An antibody approaching this site on a Methylovulum integrase faced a problem of mixed chemistry. It had to cover leucine and aromatic side chains on a helical surface while also satisfying the charged groups and exposed backbone around them. All structures and binding effects described here were predicted by a model, and none should be taken as an experimental finding.

The target sequence was: MSILADEIRRLAHRYVRKGGKAHRRKQVQKLLLFVAWVETQEPVGHPARLGKRHVIGFWRAHDGLSDKTRYGYWLALCVLWGWLDKPGKPPRPFLRG

The starting Fv was: VH: QVQLQESGAEVMKPGASVKISCKATGYDDIFLSAEWVKQRPGHGLEWIGEIWEALRKAYYNEKFKGKATFTADTSSNTAYMQLSSLTSEDSAVYYCARWYGSGSYWGQGTTLTVSS VL: DIELTQSPATLSVTPGDSVSLSCRASQSNSKMFHWYQQKSHESPRLLIKYISTLESGIPSRFSGSGSGTDFTLSINSVETEDFGMYFCQQRYKNTVTFGGGTKLEIK

Predicted complex (target, then binder):
């Protein structure tokens, strides 16, 4: 169950309607999984409260994912950072496959 | 419309193992996790645990570690729970529940009877 | 582990009555606190999520409140379709716990 997932879908609605729709939908799916997982760890009432520590926690909890898969999540998180007007980029995964 | 279909009722002998399935249909977006819940007659609901298929991560209630094992087949959108070393205490209805958007959907339940 | 204690175990009422069901957590941990309804021979159904937010399609006569360790489900003017079992649920540190349930039955 994820309140954040609904907000992510709202932020993403125009993004998935442009160009590479299949690719963009897959990126949004990664964001939905990310925010839903973060919500199981602690209350986060709105996507704007997502931060570096949530991303770092996600990398640490999912060290069983491949380097390629984690990079795909990181690219999706970069899109989210843009939607939220956050400075810089999200923390990169510590990939040593 | 989202539907979760569990495998049919099972009658098993003590010491055996059983694998219960939960197939999701009627969705147009990604499911986030699959949860499993036990309900014995005269008892409440017990959370067994959950699996996040896409993240290859499972979380178990400590009480069920060693008893339950979760797997999933993403190609058929089916989650599985295996119960091992069955005893009469394992006789119950087992529900799967899956997340879709902000909502939670439940299977119809699988009745397991373990008898000598 | 968190324990959830629901009271009363059984609540006998007449349609039209207003009622409150109590759930007490052994620890004050998170706002991931939810209420489920289970009618006879049916699967559980989510009623209220995050303490007080109604799930889509749930009648407005249902409401949730609470903070810390004490949580309440209220039903304003009980209808005949409302009889059944009610469970609270809380998530904490990768573990989900259900309360023991309250049976709402016709008087």
């Amino acid at each position: 169950m994820s309140i954040l997932a609904d907000e992510i879908r709202r932020l993403a609605h125009r993004y998935v309607r442009k160009g590479g729709k299949a690719h963009r939908r897959k990126q949004v799916q990664k964001l939905l999984l990310f925010v839903a997982w973060v919500e199981t760890q602690e209350p986060v009432g709105h996507p704007a409260r997502l931060g570096k520590r949530h991303v770092i926690g996600f990398w640490r909890a999912h060290d069983g994912l491949s380097d390629k898969t984690r990079y795909g999540y990181w690219l999706a998180l970069c899109v989210l950072w843009g939607w939220l007007d956050k400075p810089g980029k999200p923390p990169r995964p510590f990939l040593r496959g | 419309q989202v539907q979760l279909q569990e495998s049919g009722a099972e009658v098993m002998k003590p010491g055996a193992s059983v694998k219960i399935s939960c197939k999701a249909t009627g969705y147009d977006d990604i499911f986030l996790s699959a949860e499993w819940v036990k309900q014995r007659p005269g008892h409440g609901l017990e959370w067994i645990g959950e699996i996040w298929e896409a993240l290859r991560k499972a979380y178990y209630n400590e009480k069920f570690k060693g008893k339950a094992t979760f797997t999933a087949d993403t190609s058929s959108n089916t989650a599985y729970m295996q119960l091992s070393s069955l005893t009469s205490e394992d006789s119950a209805v087992y529900y799967c529940a899956r997340w879709y958007g902000s909502g939670s959907y439940w299977g119809q339940g699988t009745t397991l009877t373990v008898s000598s | 582990d968190i324990e959830l204690t629901q009271s009363p175990a059984t609540l006998s009422v007449t349609p039209g009555d207003s009622v409150s069901l109590s759930c007490r957590a052994s620890q004050s941990n998170s706002k991931m606190f939810h209420w489920y309804q289970q009618k006879s021979h049916e699967s559980p159904r989510l009623l209220i999520k995050y303490i007080s937010t109604l799930e889509s399609g749930i009648p407005s006569r249902f409401s949730g409140s609470g903070s810390g360790t004490d949580f309440t489900l209220s039903i304003n003017s009980v209808e005949t379709e409302d009889f059944g079992m009610y469970f609270c649920q809380q998530r904490y540190k990768n573990t989900v716990t259900f309360g023991g349930g309250t049976k709402l039955e016709i008087k």

Numbering runs sequentially along each chain, without an antibody scheme. Binder residues are marked heavy or light, and unmarked residues are the target's.

In round 1, the model suggested that heavy Tyr59Trp + heavy Gly101Asp + light His34Tyr left affinity far lower than before. Heavy Asp101 reached Met1 and the Ser2 backbone, but heavy Trp59 traded the tyrosine's hydrogen bond to Trp37 for contact with Ala61, and light Tyr34 lost the histidine's hold on Met1. The salt bridge from heavy Asp29 to Arg9 also went. The starting design remained the parent sequence.

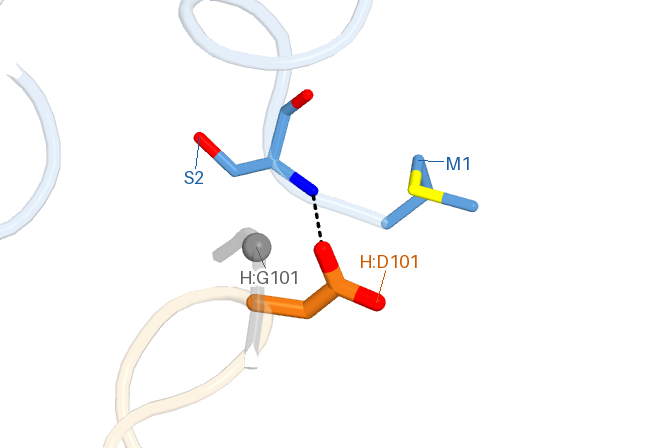
Heavy Gly101Asp near Met1 and Ser2, the earlier binder overlaid on the new pose, with the old side chain gray, the new orange and target residues blue. Each close-up shows one of several predicted models, with close polar atoms joined by dashes; the text counts only contacts that most of the models share.

For heavy Asp28Thr + heavy Leu55Gly, round 2 predicted severely impaired binding, with no reliable pose. Heavy Asp28 had only grazed Arg25, whereas heavy Leu55 had nestled against Trp37, Phe58, His62 and Tyr73. Stripping the side chain from that aromatic cluster seemed the likelier cause.

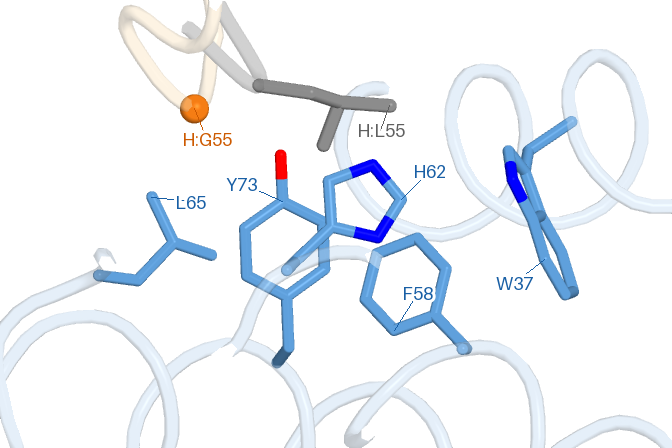
Heavy Leu55Gly beside Trp37, Phe58, His62 and Tyr73.

Round 3 gave reason to expect that heavy Leu32Ala + heavy Leu55Ser + light Tyr50His made binding much weaker, and the complex could not be placed with confidence. Heavy Leu32 had covered the target's Leu32, Leu33 and Ala36, while light Tyr50 had lain against Met1 and Ile3. All three replacements reduced hydrophobic surface, so the blame could not be divided.

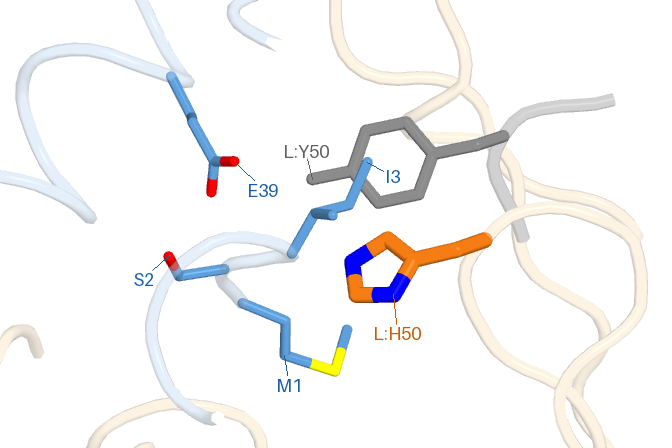
Light Tyr50His with Met1, Ser2, Ile3 and Glu39.

With light Arg91Asn + light Asn94Ile in round 4, the binder was predicted to engage far less readily, again without a dependable pose. Light Arg91 had rested on Thr40, which a shorter side chain might not reach, and isoleucine could not reproduce the hydrogen bond from light Asn94 to Gln41.

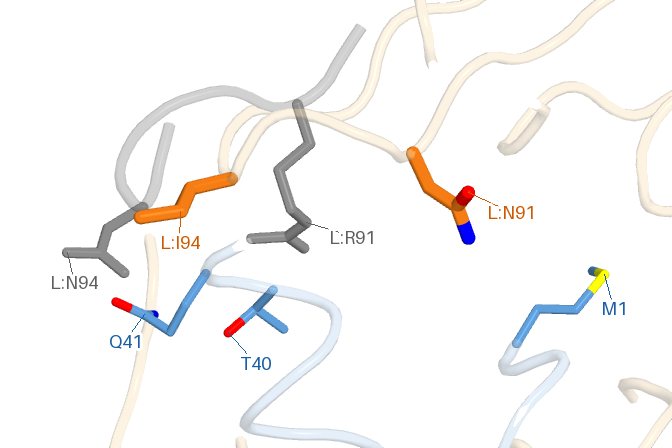
Light Arg91Asn and light Asn94Ile near Met1, Thr40 and Gln41.

In round 5, heavy Asp28Glu + heavy Lys57Tyr + light Arg91Gly left modelled affinity far lower and the pose unresolved. The first replacement was conservative and peripheral. The others removed a lysine that had bonded to the Ala61 backbone and leaned on His62, and the arginine over Thr40.

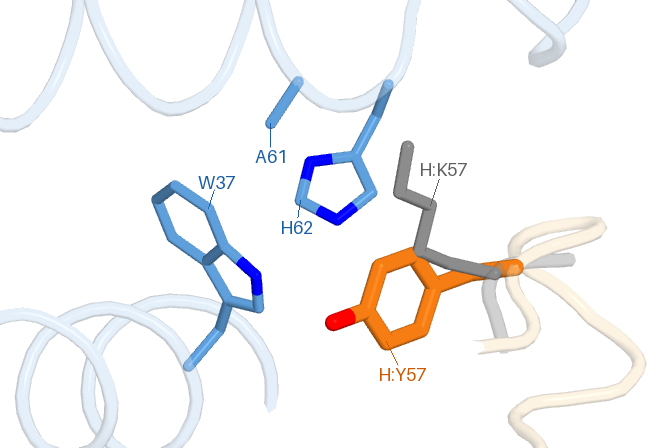
Heavy Lys57Tyr, overlaid on the earlier pose, with Trp37, Ala61 and His62.

The prediction for heavy Asp29Leu + heavy Leu55Arg + light Arg91Asp in round 6 was badly impaired binding, with no trustworthy geometry. These replacements removed the acid paired with Arg9, put a charge where leucine had met the aromatic cluster, and reversed the charge beside Thr40. Any of them could have contributed.

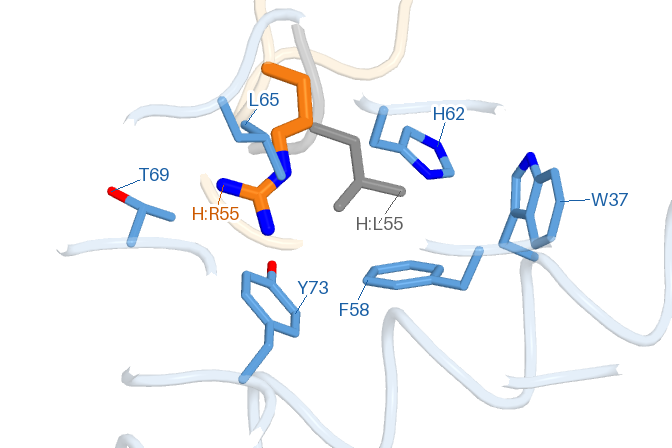
Heavy Leu55Arg, overlaid on the earlier pose, among Trp37, Phe58, His62 and Tyr73.

In round 7, heavy Ile30Phe + heavy Trp52Ile was expected to weaken binding greatly, and no convincing complex emerged. Heavy Ile30 had touched Gln29 and Leu33, and the indole of heavy Trp52 had spanned Leu33, Ala36, Trp37 and Thr40. Both positions stayed hydrophobic, which pointed to size and shape as the trouble.

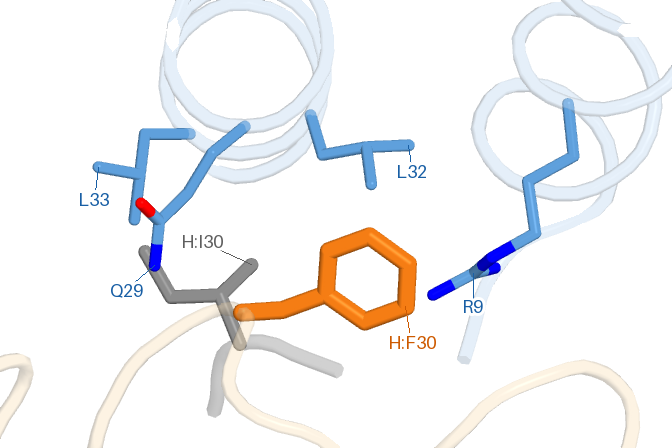
Heavy Ile30Phe beside the target's Gln29, Leu32 and Leu33.

Carrying heavy Asp29Leu + heavy Ser102His + light Asn94Ser, the round 8 binder was predicted to bind much less readily, in a shifted pose. Heavy Leu29 lay against Arg9 and the target's Leu32 in place of the salt bridge. Heavy His102 bonded to the Met1 backbone where serine had bonded to Asp6, and light Ser94 let go of Gln41. The new contacts apparently did not repay the polar ones lost.

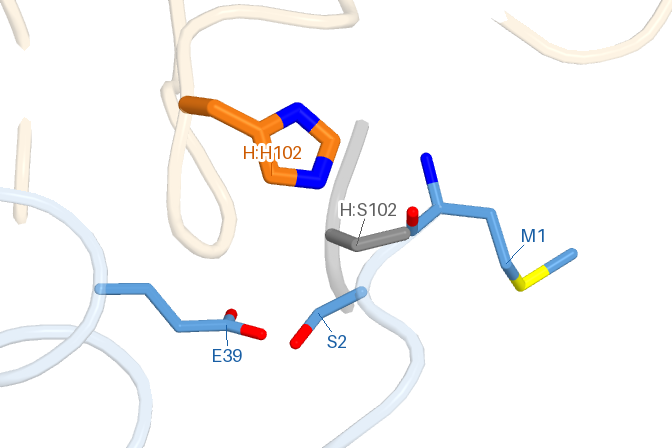
Heavy Ser102His near Met1, Ser2 and Glu39, the earlier binder overlaid on the new pose.

In round 9, the model suggested that heavy Ile30Asn + heavy Trp99Val + light Met32His raised affinity, and this became the parent sequence. Light His32 kept the methionine's contact with Glu39 and added a hydrogen bond to its backbone. Heavy Val99 still touched Met1, while heavy Gly101 and heavy Ser102 now paired backbone to backbone with Ser2, perhaps because the smaller residue let the loop settle. Heavy Asn30 only brushed Gln29, and the Arg9 salt bridge proved dispensable in this setting.

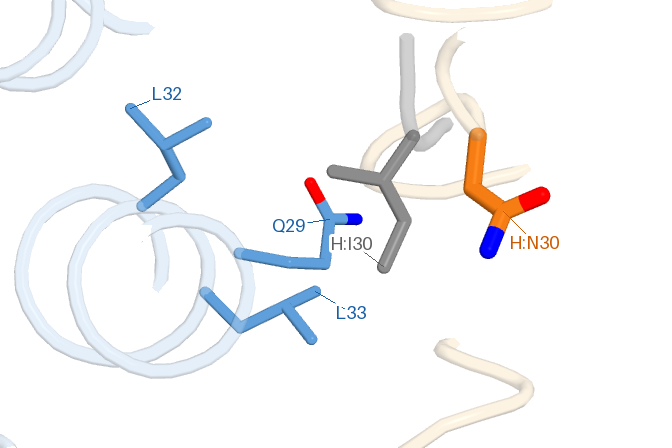
Heavy Ile30Asn with the target's Gln29, Leu32 and Leu33.

Round 10 predicted that heavy Phe31Tyr + heavy Tyr100Lys + light Tyr50Gly impaired binding, so the parent sequence stood. Light Tyr50 had covered Met1 and Ile3 and bonded to Glu39 and the N-terminal backbone, and glycine kept almost none of this. Heavy Tyr100 had lain against Arg9, which the like-charged lysine scarcely met. Heavy position 31 stayed marginal.

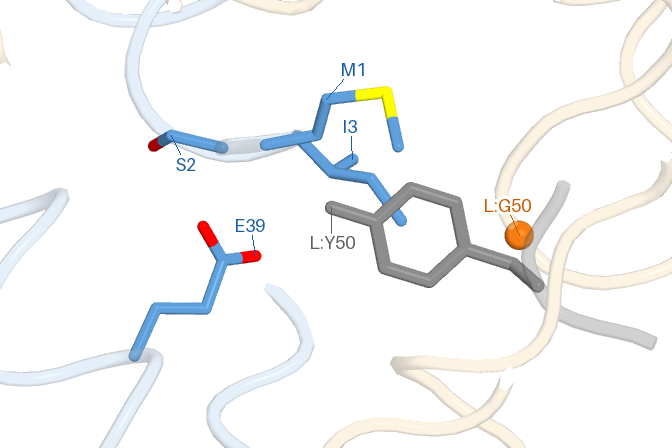
Light Tyr50Gly with Met1, Ser2, Ile3 and Glu39.

There was reason to expect from round 11 that heavy Lys57Tyr + heavy Ser102Val + light Asn94Val made binding far weaker, and the pose was uncertain. The valines could not supply the side-chain hydrogen bonds to Asp6 and Gln41, and the lysine against His62 was gone too.

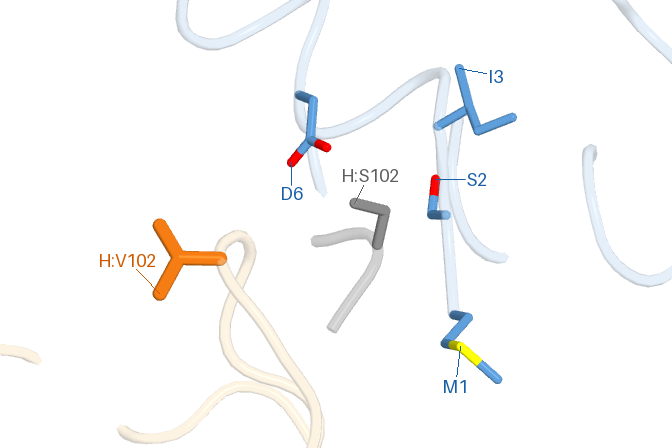
Heavy Ser102Val, overlaid on the earlier pose, with Met1, Ser2, Ile3 and Asp6.

Given heavy Leu32Ser + heavy Trp52Tyr + light Arg91His in round 12, the binder was computed to bind far less readily and found no secure placement. All three side chains became smaller along the stretch from the target's Leu32 to Thr40, plausibly leaving that helix poorly covered.

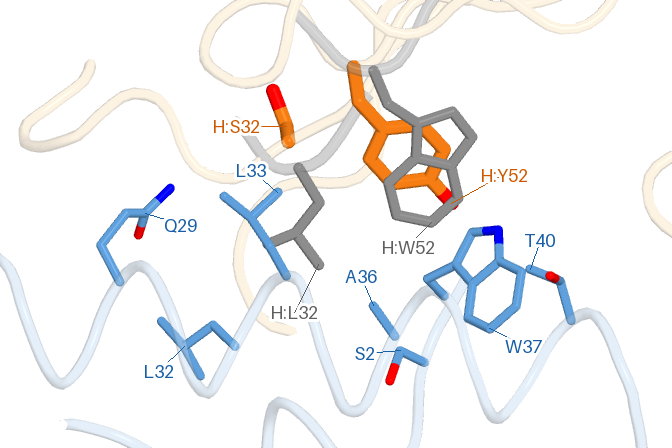
Heavy Trp52Tyr and heavy Leu32Ser, overlaid on the earlier pose, facing the target's Leu32, Leu33, Ala36, Trp37 and Thr40.

In round 13, heavy Ala54Gln + heavy Gly103Asn left modelled affinity higher, and both passed into the parent sequence. The alanine had hardly reached Leu33, whereas the longer glutamine settled against it. Heavy position 103 remained at the fringe of Met1, although light Lys49 gained contact there. The glutamine was the more visible explanation, but was never tested alone.

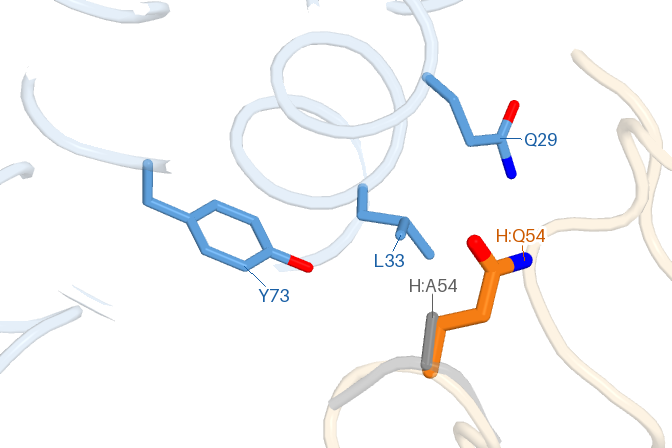
Heavy Ala54Gln near Gln29, Leu33 and Tyr73.

The round 14 prediction for heavy Arg56Gly + heavy Tyr100Ser + heavy Gly101Val was sharply impaired binding, and the set was dropped. Heavy Arg56 had held Leu65 and the Gly64 backbone, and glycine held neither. Heavy Ser100 exchanged the tyrosine's contact with Arg9 for a backbone bond to Met1. Heavy Val101 reached Arg9 and the target's Leu32, but heavy Ser102 lost its backbone bonds to Ser2 and Asp6.

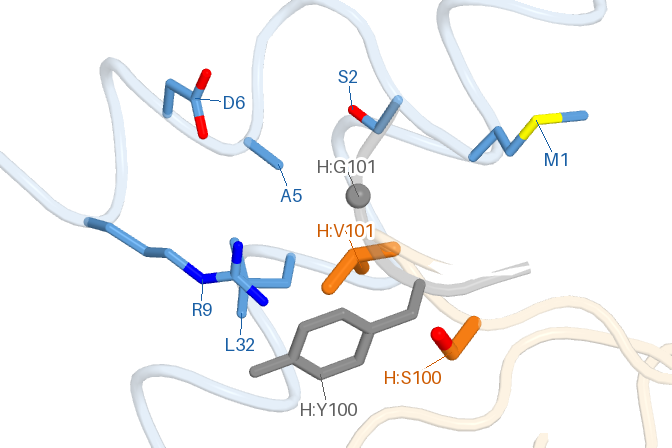
Heavy Gly101Val and heavy Tyr100Ser with the target's Met1, Ser2, Arg9 and Leu32.

In round 15, heavy Ser33Tyr + light Lys31Tyr + light Lys93Gly was expected to strengthen binding, and became the parent sequence. Heavy Tyr33 bonded to the Met1 backbone from a previously idle position. Light Tyr31 kept the lysine's contact with Pro43 and added hydrogen bonds to Glu39 and the Val44 backbone. This extra reach probably outweighed light Gly93 largely withdrawing from Thr40 and Gln41.

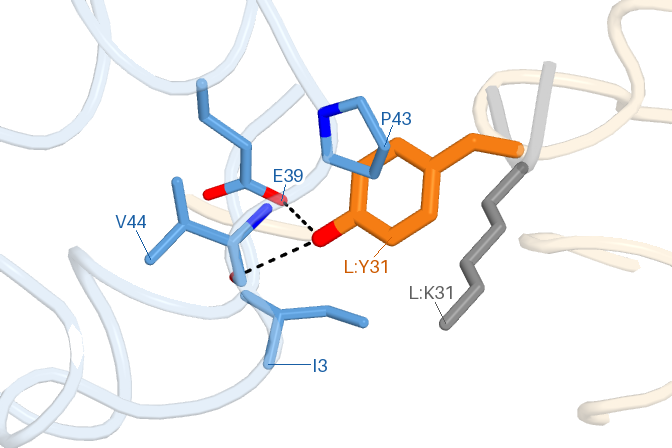
Light Lys31Tyr with Glu39, Pro43 and Val44.

With heavy Tyr100Ser + heavy Gly101Val + heavy Ser104Ile in round 16, the binder was predicted to bind about as before, and the parent sequence was kept. The tyrosine's hold on Arg9 was lost, but heavy Val101 lay against Ala5, Arg9 and the target's Leu32, and heavy Ser102 bonded to Arg9. Heavy position 104 made no lasting contact either way. Tolerance of this serine and valine pair cast suspicion on heavy Arg56Gly in round 14, although the parent sequences differed.

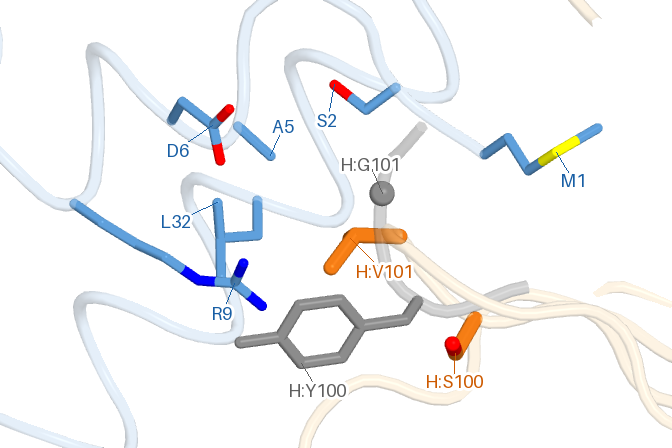
Heavy Gly101Val and heavy Tyr100Ser beside the target's Met1, Ala5, Arg9 and Leu32.

The best design combined the replacements of rounds 9, 13 and 15, and was predicted to bind far better than the start, with a confidently modelled interface.

Its sequence was: VH: QVQLQESGAEVMKPGASVKISCKATGYDDNFLYAEWVKQRPGHGLEWIGEIWEQLRKAYYNEKFKGKATFTADTSSNTAYMQLSSLTSEDSAVYYCARVYGSNSYWGQGTTLTVSS VL: DIELTQSPATLSVTPGDSVSLSCRASQSNSYHFHWYQQKSHESPRLLIKYISTLESGIPSRFSGSGSGTDFTLSINSVETEDFGMYFCQQRYGNTVTFGGGTKLEIK

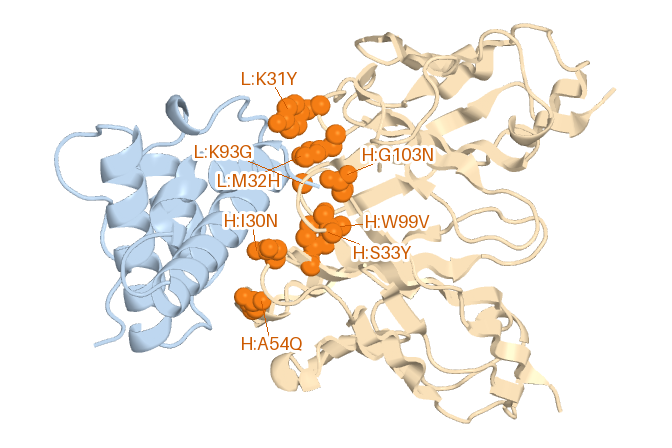
The final complex, target pale blue and binder pale orange, with side chains that differ from the start as orange spheres.

The predictions favored a hydrophobic core, with heavy Leu32 and heavy Trp52 along the Leu33 to Thr40 helix and heavy Leu55 in the aromatic cluster. Around it they favored long side chains at heavy Arg56, heavy Lys57 and light Arg91, and hydrogen bonds from heavy Tyr59 to Trp37, heavy Ser102 to Asp6 and light Asn94 to Gln41. The N-terminus and Glu39 suited rings that could also form hydrogen bonds, as at heavy Tyr33, light Tyr31, light His32 and light Tyr50, with a compact heavy Val99 alongside and heavy Gln54 reaching Leu33. The things to avoid were shrinking or charging the core, shortening light Arg91 and removing those polar partners. Since replacements always came in groups, each single-position preference remained an inference.